User: How does an antibody grip a mostly helical surface where exposed leucines sit among arginines, serines and acidic side chains? My target is a Roadblock/LC7 domain-containing protein from Flavobacteriaceae.

Target: MPKPIDLDALIEDIDVECGFIFDSDGVLEESMYLDLSENFAAMSSMITTMCREIAEDFELGEIDNIILNAQSGLFVVKKVEEDRYLGVVTYDSSKLALIHRRLQSLFQETEA

Starting Fv: VH: QITLKESGPTLVKPTQTLTLTCTFSGFSLNFDVTQDSWIRQPPGKALEWLASIFWSDIKAYNPSLKSRLTVTKDTSKNQVVLTMTNMDPVDTATYYCARLDLDGSFYWGQGTLVTVSS VL: DIQMTQSPSSLSTSVGDRVTITCRASQDIIFLVAWYQQKPGKAPKLLIYDASKLQSGVASRFSGSGSGTDFTFTISSLQPEDVATYFCQQDKSKSLTFGQGTKLEIK

This is the structural model for those sequences.
């Protein structure tokens, strides 16, 4: 059973514009404050798959996260389980460290 | 392994403009994602944040001092520069630069004492 | 701005004693608090970040805990070299703010 993610609480804590949860097949699990969320889940799964293939080819190991830094904001994808990803969007790039540290705190491996 | 060093004048007359430079040496491997800050401490008093500049060139200023402060960076020189106008004797303090990296670690310079007196 | 209210403002205790210092944030800062030690004439030294993570090279007698608005810094067994002023600091907002400090002395 996948761990529950309180997406509303996460978005409020780090004050990002939206968030969504998807799998490697592009199936949306949940979204918050995002129009066309199923389309974004599909596109994000394609990006995640291509990044995973690149990491494999360069022998970088398992993908932990993907960070898209654009002129007016950030799109961050965090791998939360083997086939489960969390995406967040912000228009404030100064929040990258906050997002990174919060996501690492929520999803670090602790149940060995 | 990053080192920060503040440089600039140690004595400034009232009304003059203070310019301080923070020079970074060494490096971080966190995709150069940083928040660089200027913080001062008057003798015997608490630390007071002045300004920050982020890796994305977003800037933030202490609201009570905003009209007097400008922070910029020169990535080719690994420098962050603070300018503070209309200095007054109450601005006498040790001025620090500090860097917050992606993982939450903070690195501080040794500080430079700036005395404002006639 | 997020205000950090630190207590006590000064503390005098004996070598080997347990020391506890608290900070309260004026709003929820999750875990985004750091604790510093500062000796006279020196820059602040980071001891604890993200509420509870020990900075590399820092002695294990130092620890931190808390979340939300209430945070605690602890020295499990005070040593003579721990005489200093201790500060908390939040970095959830772009406006970094600091507690007013706790001056720690040995009786």
């Amino acid at each position: 059973m996948p761990k529950p993610i309180d997406l509303d609480a996460l978005i409020e804590d780090i004050d990002v514009e939206c968030g969504f949860i998807f799998d490697s097949d592009g199936v949306l699990e949940e979204s918050m404050y995002l129009d066309l969320s199923e389309n974004f889940a599909a596109m994000s799964s394609m990006i995640t798959t291509m990044c995973r293939e690149i990491a494999e080819d360069f022998e970088l190991g398992e993908i932990d996260n993907i960070i898209l830094n654009a002129q007016s904001g950030l799109f961050v994808v965090k791998k939360v389980e083997e086939d489960r990803y969390l995406g967040v969007v912000t228009y404030d790039s100064s929040k990258l460290a906050l997002i990174h540290r919060r996501l690492q705190s929520l999803f670090q491996e602790t149940e060995a | 392994q990053i080192t920060l060093k503040e440089s600039g004048p140690t004595l400034v007359k009232p009304t003059q403009t203070l310019t301080l430079t923070c020079t970074f040496s060494g490096f971080s491997l966190n995709f150069d994602v940083t928040q660089d800050s200027w913080i001062r401490q008057p003798p015997g008093k608490a630390l007071e944040w002045l300004a920050s500049i982020f890796w994305s060139d977003i800037k933030a200023y202490n609201p009570s001092l905003k009209s007097r402060l400008t922070v910029t960076k020169d990535t080719s020189k690994n420098q962050v520069v603070l300018t503070m106008t209309n200095m007054d004797p109450v601005d006498t303090a040790t001025y620090y630069c500090a860097r917050l990296d992606l993982d939450g670690s903070f690195y501080w310079g040794q500080g430079t004492l700036v005395t404002v007196s006639s | 701005d997020i205000q950090m209210t630190q207590s006590p403002s000064s503390l005098s205790t004996s070598v080997g004693d347990r020391v506890t210092i608290t900070c309260r944030a004026s709003q929820d800062i999750i875990f985004l608090v750091a604790w510093y030690q500062q000796k006279p004439g020196k820059a602040p030294k980071l001891l604890i970040y993200d509420a509870s993570k020990l900075q590399s090279g820092v002695a294990s007698r130092f620890s931190g805990s808390g979340s939300g608005t209430d945070f605690t810094f602890t020295i499990s067994s005070l040593q003579p070299e721990d005489v200093a002023t201790y500060f908390c600091q939040q970095d959830k907002s772009k406006s970094l703010t600091f507690g007013q400090g706790t001056k720690l002395e040995i009786k």

Model: It has to cover the greasy parts without stranding the polar groups beside them. All structures and binding outcomes here are computed, not measured. Numbering is sequential along the heavy chain (HC) and light chain (LC).

User: HC L102 rests against target L96, A97 and H100. Should L to M at position 102 be considered a gain-of-binding swap?

Model: No, predicted binding is neutral, so the parent sequence stays. Methionine keeps target L96 and H100 but loses A97, apparently offering comparable hydrophobic cover.

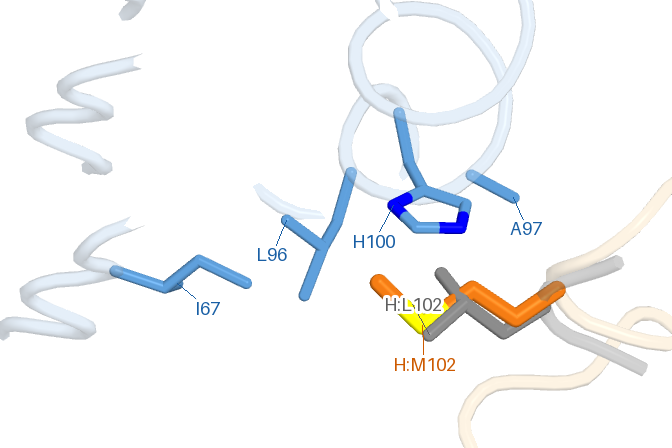
HC L to M at position 102, with the old side chain gray, the new one orange, and target I67, L96, A97 and H100 blue. The close-ups each come from a single predicted structure, whose polar contacts are dashed; the description keeps to bonds found in a majority of the models.

User: HC F31 has no stable target contact. Would F to I at position 31 improve our hit?

Model: No, it is a predicted setback, with no reliable binding pose. The contacts don't explain why.

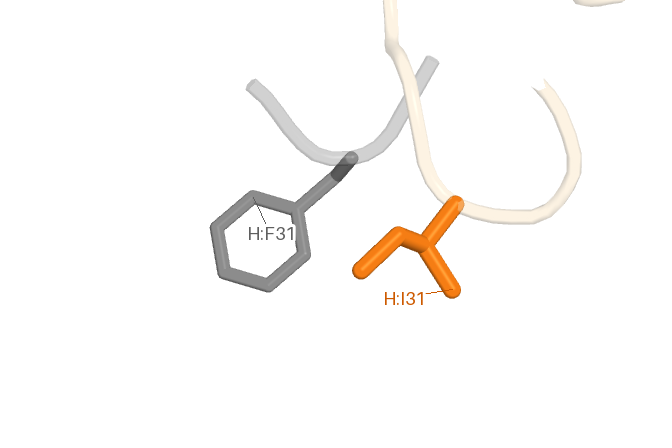
HC F to I at position 31, with no target residue close enough to draw.

User: I only have budget for mutants that improve binding. HC F54 lies against target S94. Does F to H at position 54 qualify?

Model: It doesn't; predicted binding drops sharply, and the pose becomes uncertain. Histidine's smaller, more polar ring may pack poorly here.

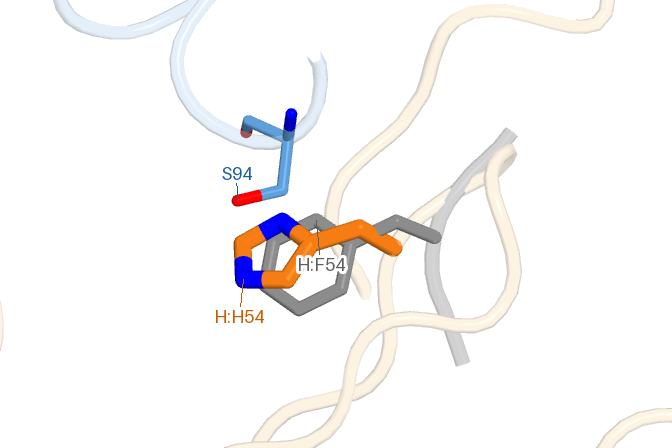
HC F to H at position 54, beside target S94.

User: HC V33 touches target L96. Is binding lower or higher after V to M at position 33?

Model: Neither; it is predicted to be essentially the same, so valine stays. Methionine meets the same leucine, and its extra length seems to add little.

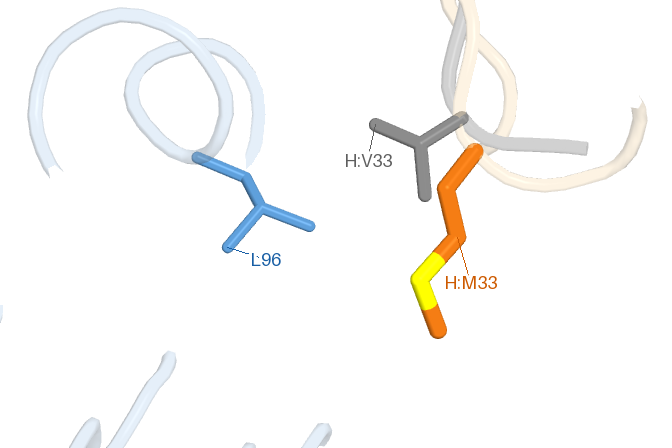
HC V to M at position 33, beside target L96.

User: LC I30 sits against target D13 and R102. Is I to N at position 30 a gain-of-binding swap?

Model: No, it is predicted to lose heavily, and no convincing complex emerges. Even charged residues have nonpolar stems, which isoleucine probably covers better than an amide does.

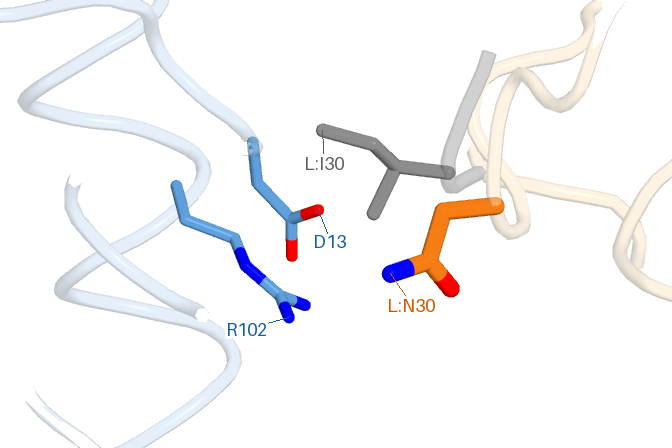
LC I to N at position 30, overlaid on the parent's pose near target D13 and R102.

User: HC S56 hydrogen-bonds to target S93. Would S to P at position 56 improve on the parent sequence?

Model: No, it is a large predicted setback, without a dependable pose. Proline removes the hydroxyl and backbone NH and restricts loop shape, any of which could matter.

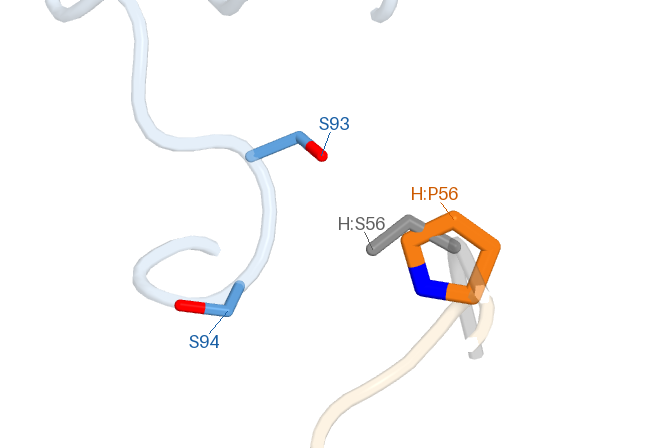
HC S to P at position 56, near target S93 and S94.

User: This mutant combines HC W to Y at position 55, HC D to Y at position 103 and LC F to H at position 31. The tryptophan covers target N69, L74, S93 and L96, the aspartate hydrogen-bonds to target H100, and the phenylalanine meets target R101, R102 and S105. Does it make my budget?

Model: It doesn't; predicted binding falls steeply, and the Fv has no clear placement. Shrinking both aromatics may cost packing, but no swap can be blamed individually.

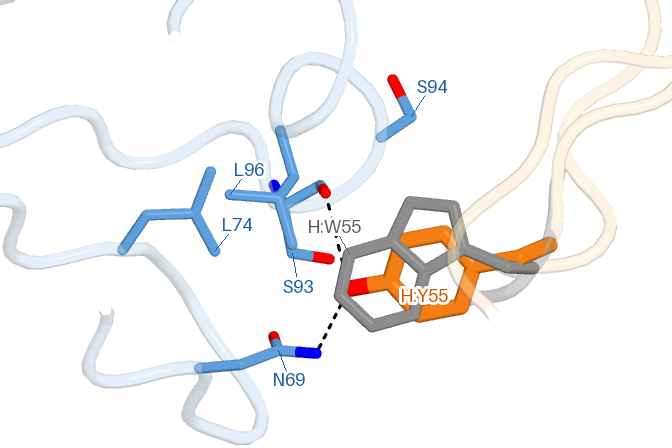
HC W to Y at position 55, among target N69, L74, S93, S94 and L96.

User: Is binding lower or higher after LC F to N at position 31 alone, removing the ring against target R101, R102 and S105?

Model: Much lower, in the prediction, with no trustworthy pose. An aromatic face can lie along arginine side chains, and a small amide probably cannot replace that surface.

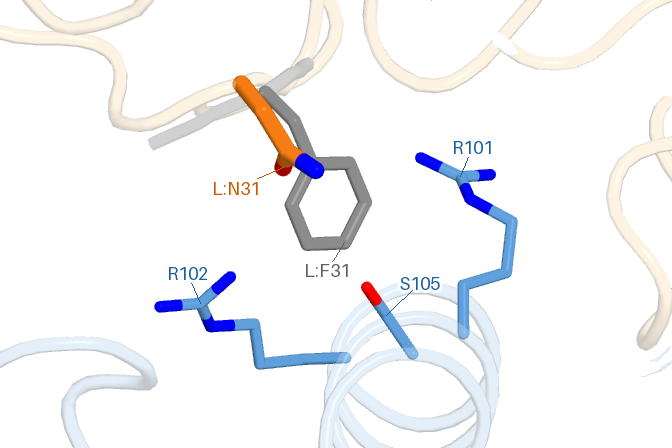
LC F to N at position 31, near target R101, R102 and S105.

User: Take HC F to G at position 106, LC F to Y at position 31 and LC K to Y at position 92. HC F106 has no lasting target contact, LC F31 meets those arginines, and LC K92 grazes target D13 and L98. Does this mutant gain binding?

Model: No, the predicted loss is large and the pose unresolved. Glycine might loosen the HC loop, or the tyrosines might crowd the interface; these effects aren't separated.

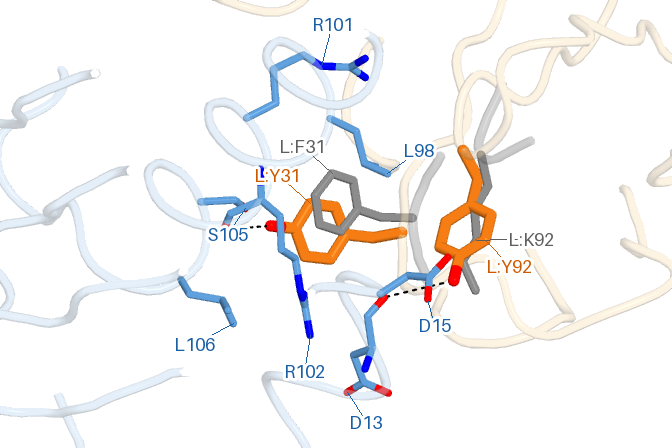
LC F to Y at position 31 and K to Y at position 92, near target D13, L98, R101 and R102.

User: Would HC I to F at position 58, LC I to T at position 30 and LC K to M at position 92 improve our hit? HC I58 skims target D92, S93 and S94, LC I30 leans on target D13 and R102, and LC K92 brushes target D13 and L98.

Model: No, a major setback is predicted, with no settled pose. A polar residue again replaces LC I30, a plausible cause, though the other swaps may contribute.

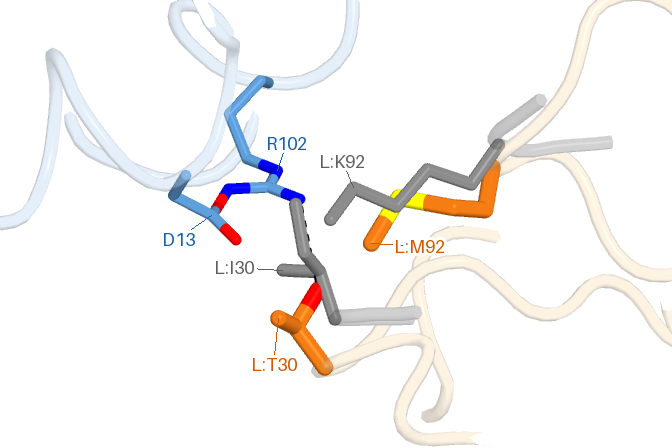
LC I to T at position 30 and K to M at position 92, near target D13 and R102.

User: Does HC I to T at position 58 qualify for my budget? That isoleucine only skims target D92, S93 and S94.

Model: It qualifies; predicted binding goes up, and this becomes the parent sequence. Threonine lightly touches target S94, while LC K94 gains a hydrogen bond to that serine. HC S56 trades its hydrogen bond to target S93 for packing. A smaller, polar side chain may let this polar edge settle closer.

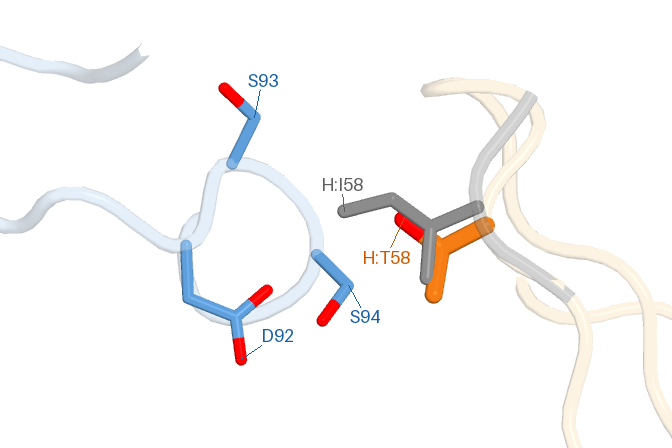
HC I to T at position 58, near target D92, S93 and S94.

User: Is binding lower or higher after HC F to S at position 54, HC D to E at position 103 and LC I to H at position 30? The phenylalanine meets target S94, the aspartate now just grazes target H100 and R101, and the isoleucine contacts target D13 and R102.

Model: Predicted binding is far lower, and the complex is poorly defined. Single swaps at HC F54 and LC I30 also fare badly, so losing their packing is a likely explanation.

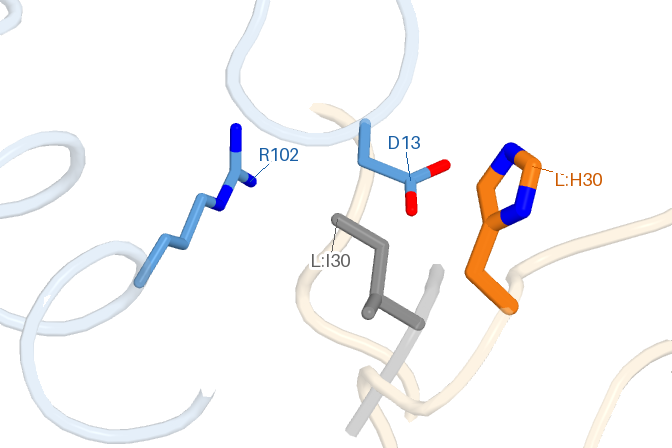
LC I to H at position 30, near target D13 and R102.

User: Consider HC S to D at position 56, L to M at position 102 and D to E at position 103. The serine rests on target S93, the leucine on target A97 and H100, and the aspartate brushes target H100 and R101. Is this a gain-of-binding mutant?

Model: Yes, it gains predicted binding and becomes the parent sequence. HC D56 packs against target S93 and S94, hydrogen-bonding to the former and to the latter's backbone, despite the like charge of target D92 nearby. HC M102 covers target L96, A97 and H100, and HC E103 hydrogen-bonds to that histidine. Methionine alone is neutral in the starting Fv, so the new hydrogen bonds may help, but neither acid is tested alone.

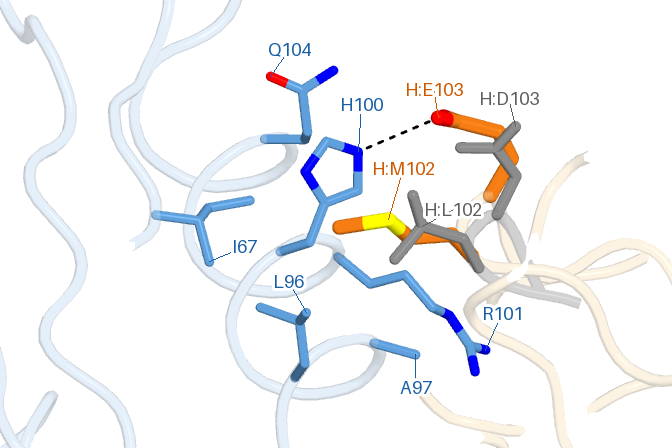
HC L to M at position 102 and D to E at position 103, near target L96, A97, H100 and R101.

User: Would HC D to S at position 56, HC E to Q at position 103 and LC D to L at position 50 improve our hit? The HC acids make those hydrogen bonds, and LC D50 forms a salt bridge with target R101.

Model: No, it is a severe predicted setback, leaving no credible pose. Each swap removes a carboxylate, and leucine may leave target R101 partly buried with its charge poorly balanced.

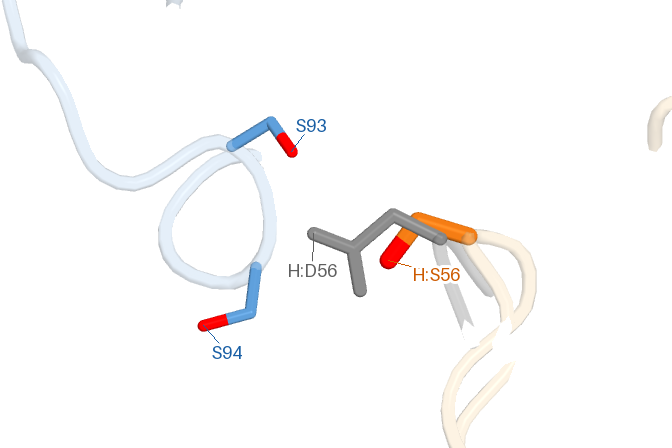
HC D to S at position 56, overlaid on the parent's pose near target S93 and S94.

User: Keep HC D56, and combine HC E to Q at position 103, LC D to L at position 50 and LC K to G at position 92. The old residues respectively hydrogen-bond to target H100, pair with target R101, and graze target D13 and L98. Is that worth my budget?

Model: It isn't; predicted binding plunges, and placement is again uncertain. The swaps shared with the previous mutant are suspects, particularly the one removing the salt bridge, though neither is isolated.

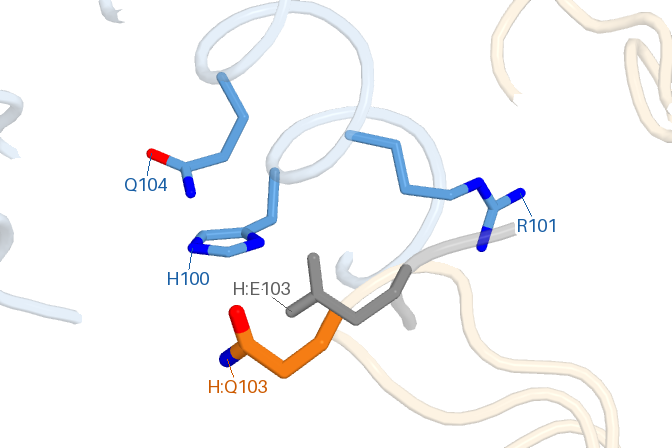
HC E to Q at position 103, near target H100, R101 and Q104.

User: LC D91 also forms a salt bridge with target R101. Is binding lower or higher after D to E at position 91?

Model: Far lower, as modelled, although the bridge survives. LC I30 and F31 lose their packing against target R102, as does HC D56 against target S93. Meanwhile LC F31 reaches target L106, LC L32 meets target R102, and LC D50 hydrogen-bonds to target S105. The extra methylene seems to push the interface into a poorer fit.

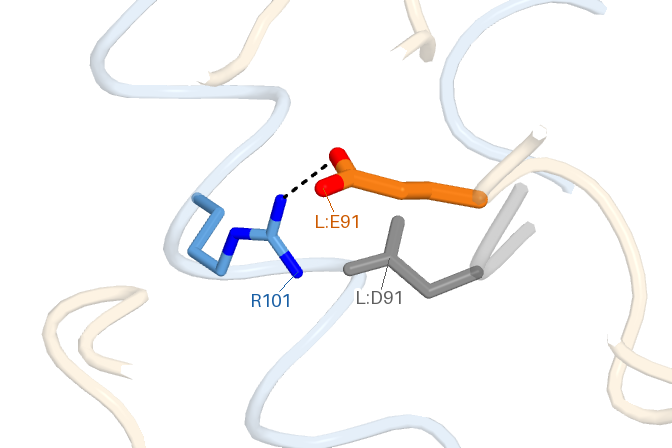
LC D to E at position 91, beside target R101.

User: HC D32 makes no consistent target contact. Should D to I at position 32 count as a gain-of-binding swap?

Model: Yes, it gains predicted binding and is carried forward. Isoleucine has no consistent target contact either, so the contacts leave this unexplained.

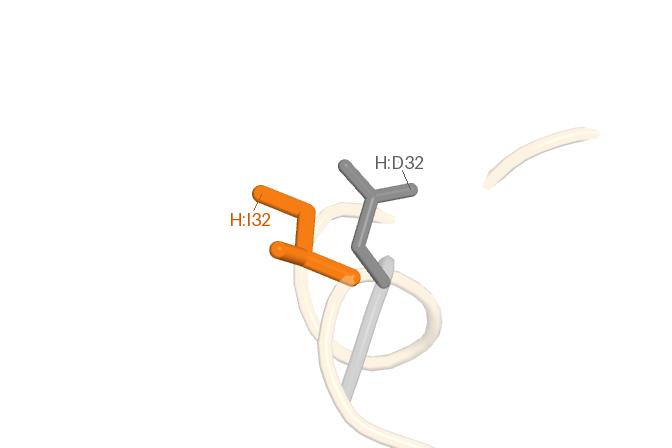
HC D to I at position 32, with no target residue close enough to draw.

User: Which design comes out best, and what does this target want?

Model: The best carries HC I32, D56, T58, M102 and E103. It is predicted to bind far better than the start, with moderate confidence in the interface.

Final Fv: VH: QITLKESGPTLVKPTQTLTLTCTFSGFSLNFIVTQDSWIRQPPGKALEWLASIFWDDTKAYNPSLKSRLTVTKDTSKNQVVLTMTNMDPVDTATYYCARLDMEGSFYWGQGTLVTVSS VL: DIQMTQSPSSLSTSVGDRVTITCRASQDIIFLVAWYQQKPGKAPKLLIYDASKLQSGVASRFSGSGSGTDFTFTISSLQPEDVATYFCQQDKSKSLTFGQGTKLEIK

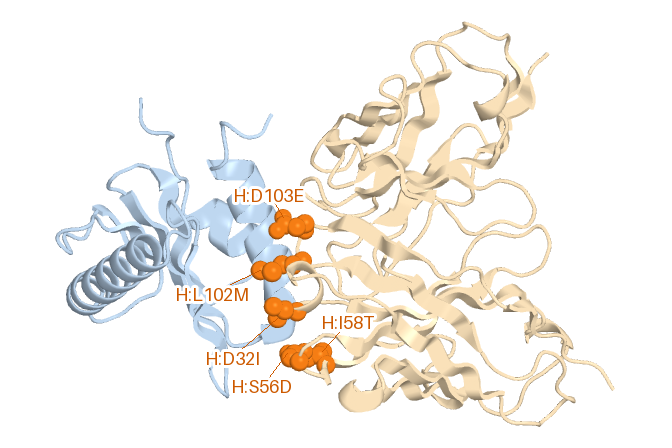
The final complex, with the target pale blue, the binder pale orange and side chains changed from the start as orange spheres.

The predictions favor aromatic and hydrophobic cover: HC F54 on target S94, HC W55 across target L74 and L96, and LC I30, F31 and L32 around target L98, R101 and R102. Near target L96, HC position 33 accepts valine or methionine, and position 102 leucine or methionine.

They also favor well-placed polar partners: LC D50 and D91 for target R101, LC K94 for target D92 and S94, and the small HC T58 alongside. HC D56 and E103, gained together with M102, supply hydrogen bonds to target S93, S94 and H100. Outside direct contact, HC F31 and I32 are preferred.

They argue against smaller polar residues at HC position 54 or LC positions 30 and 31, proline at HC position 56, removing interface acids together, and lengthening LC D91, where matching the charge is not enough.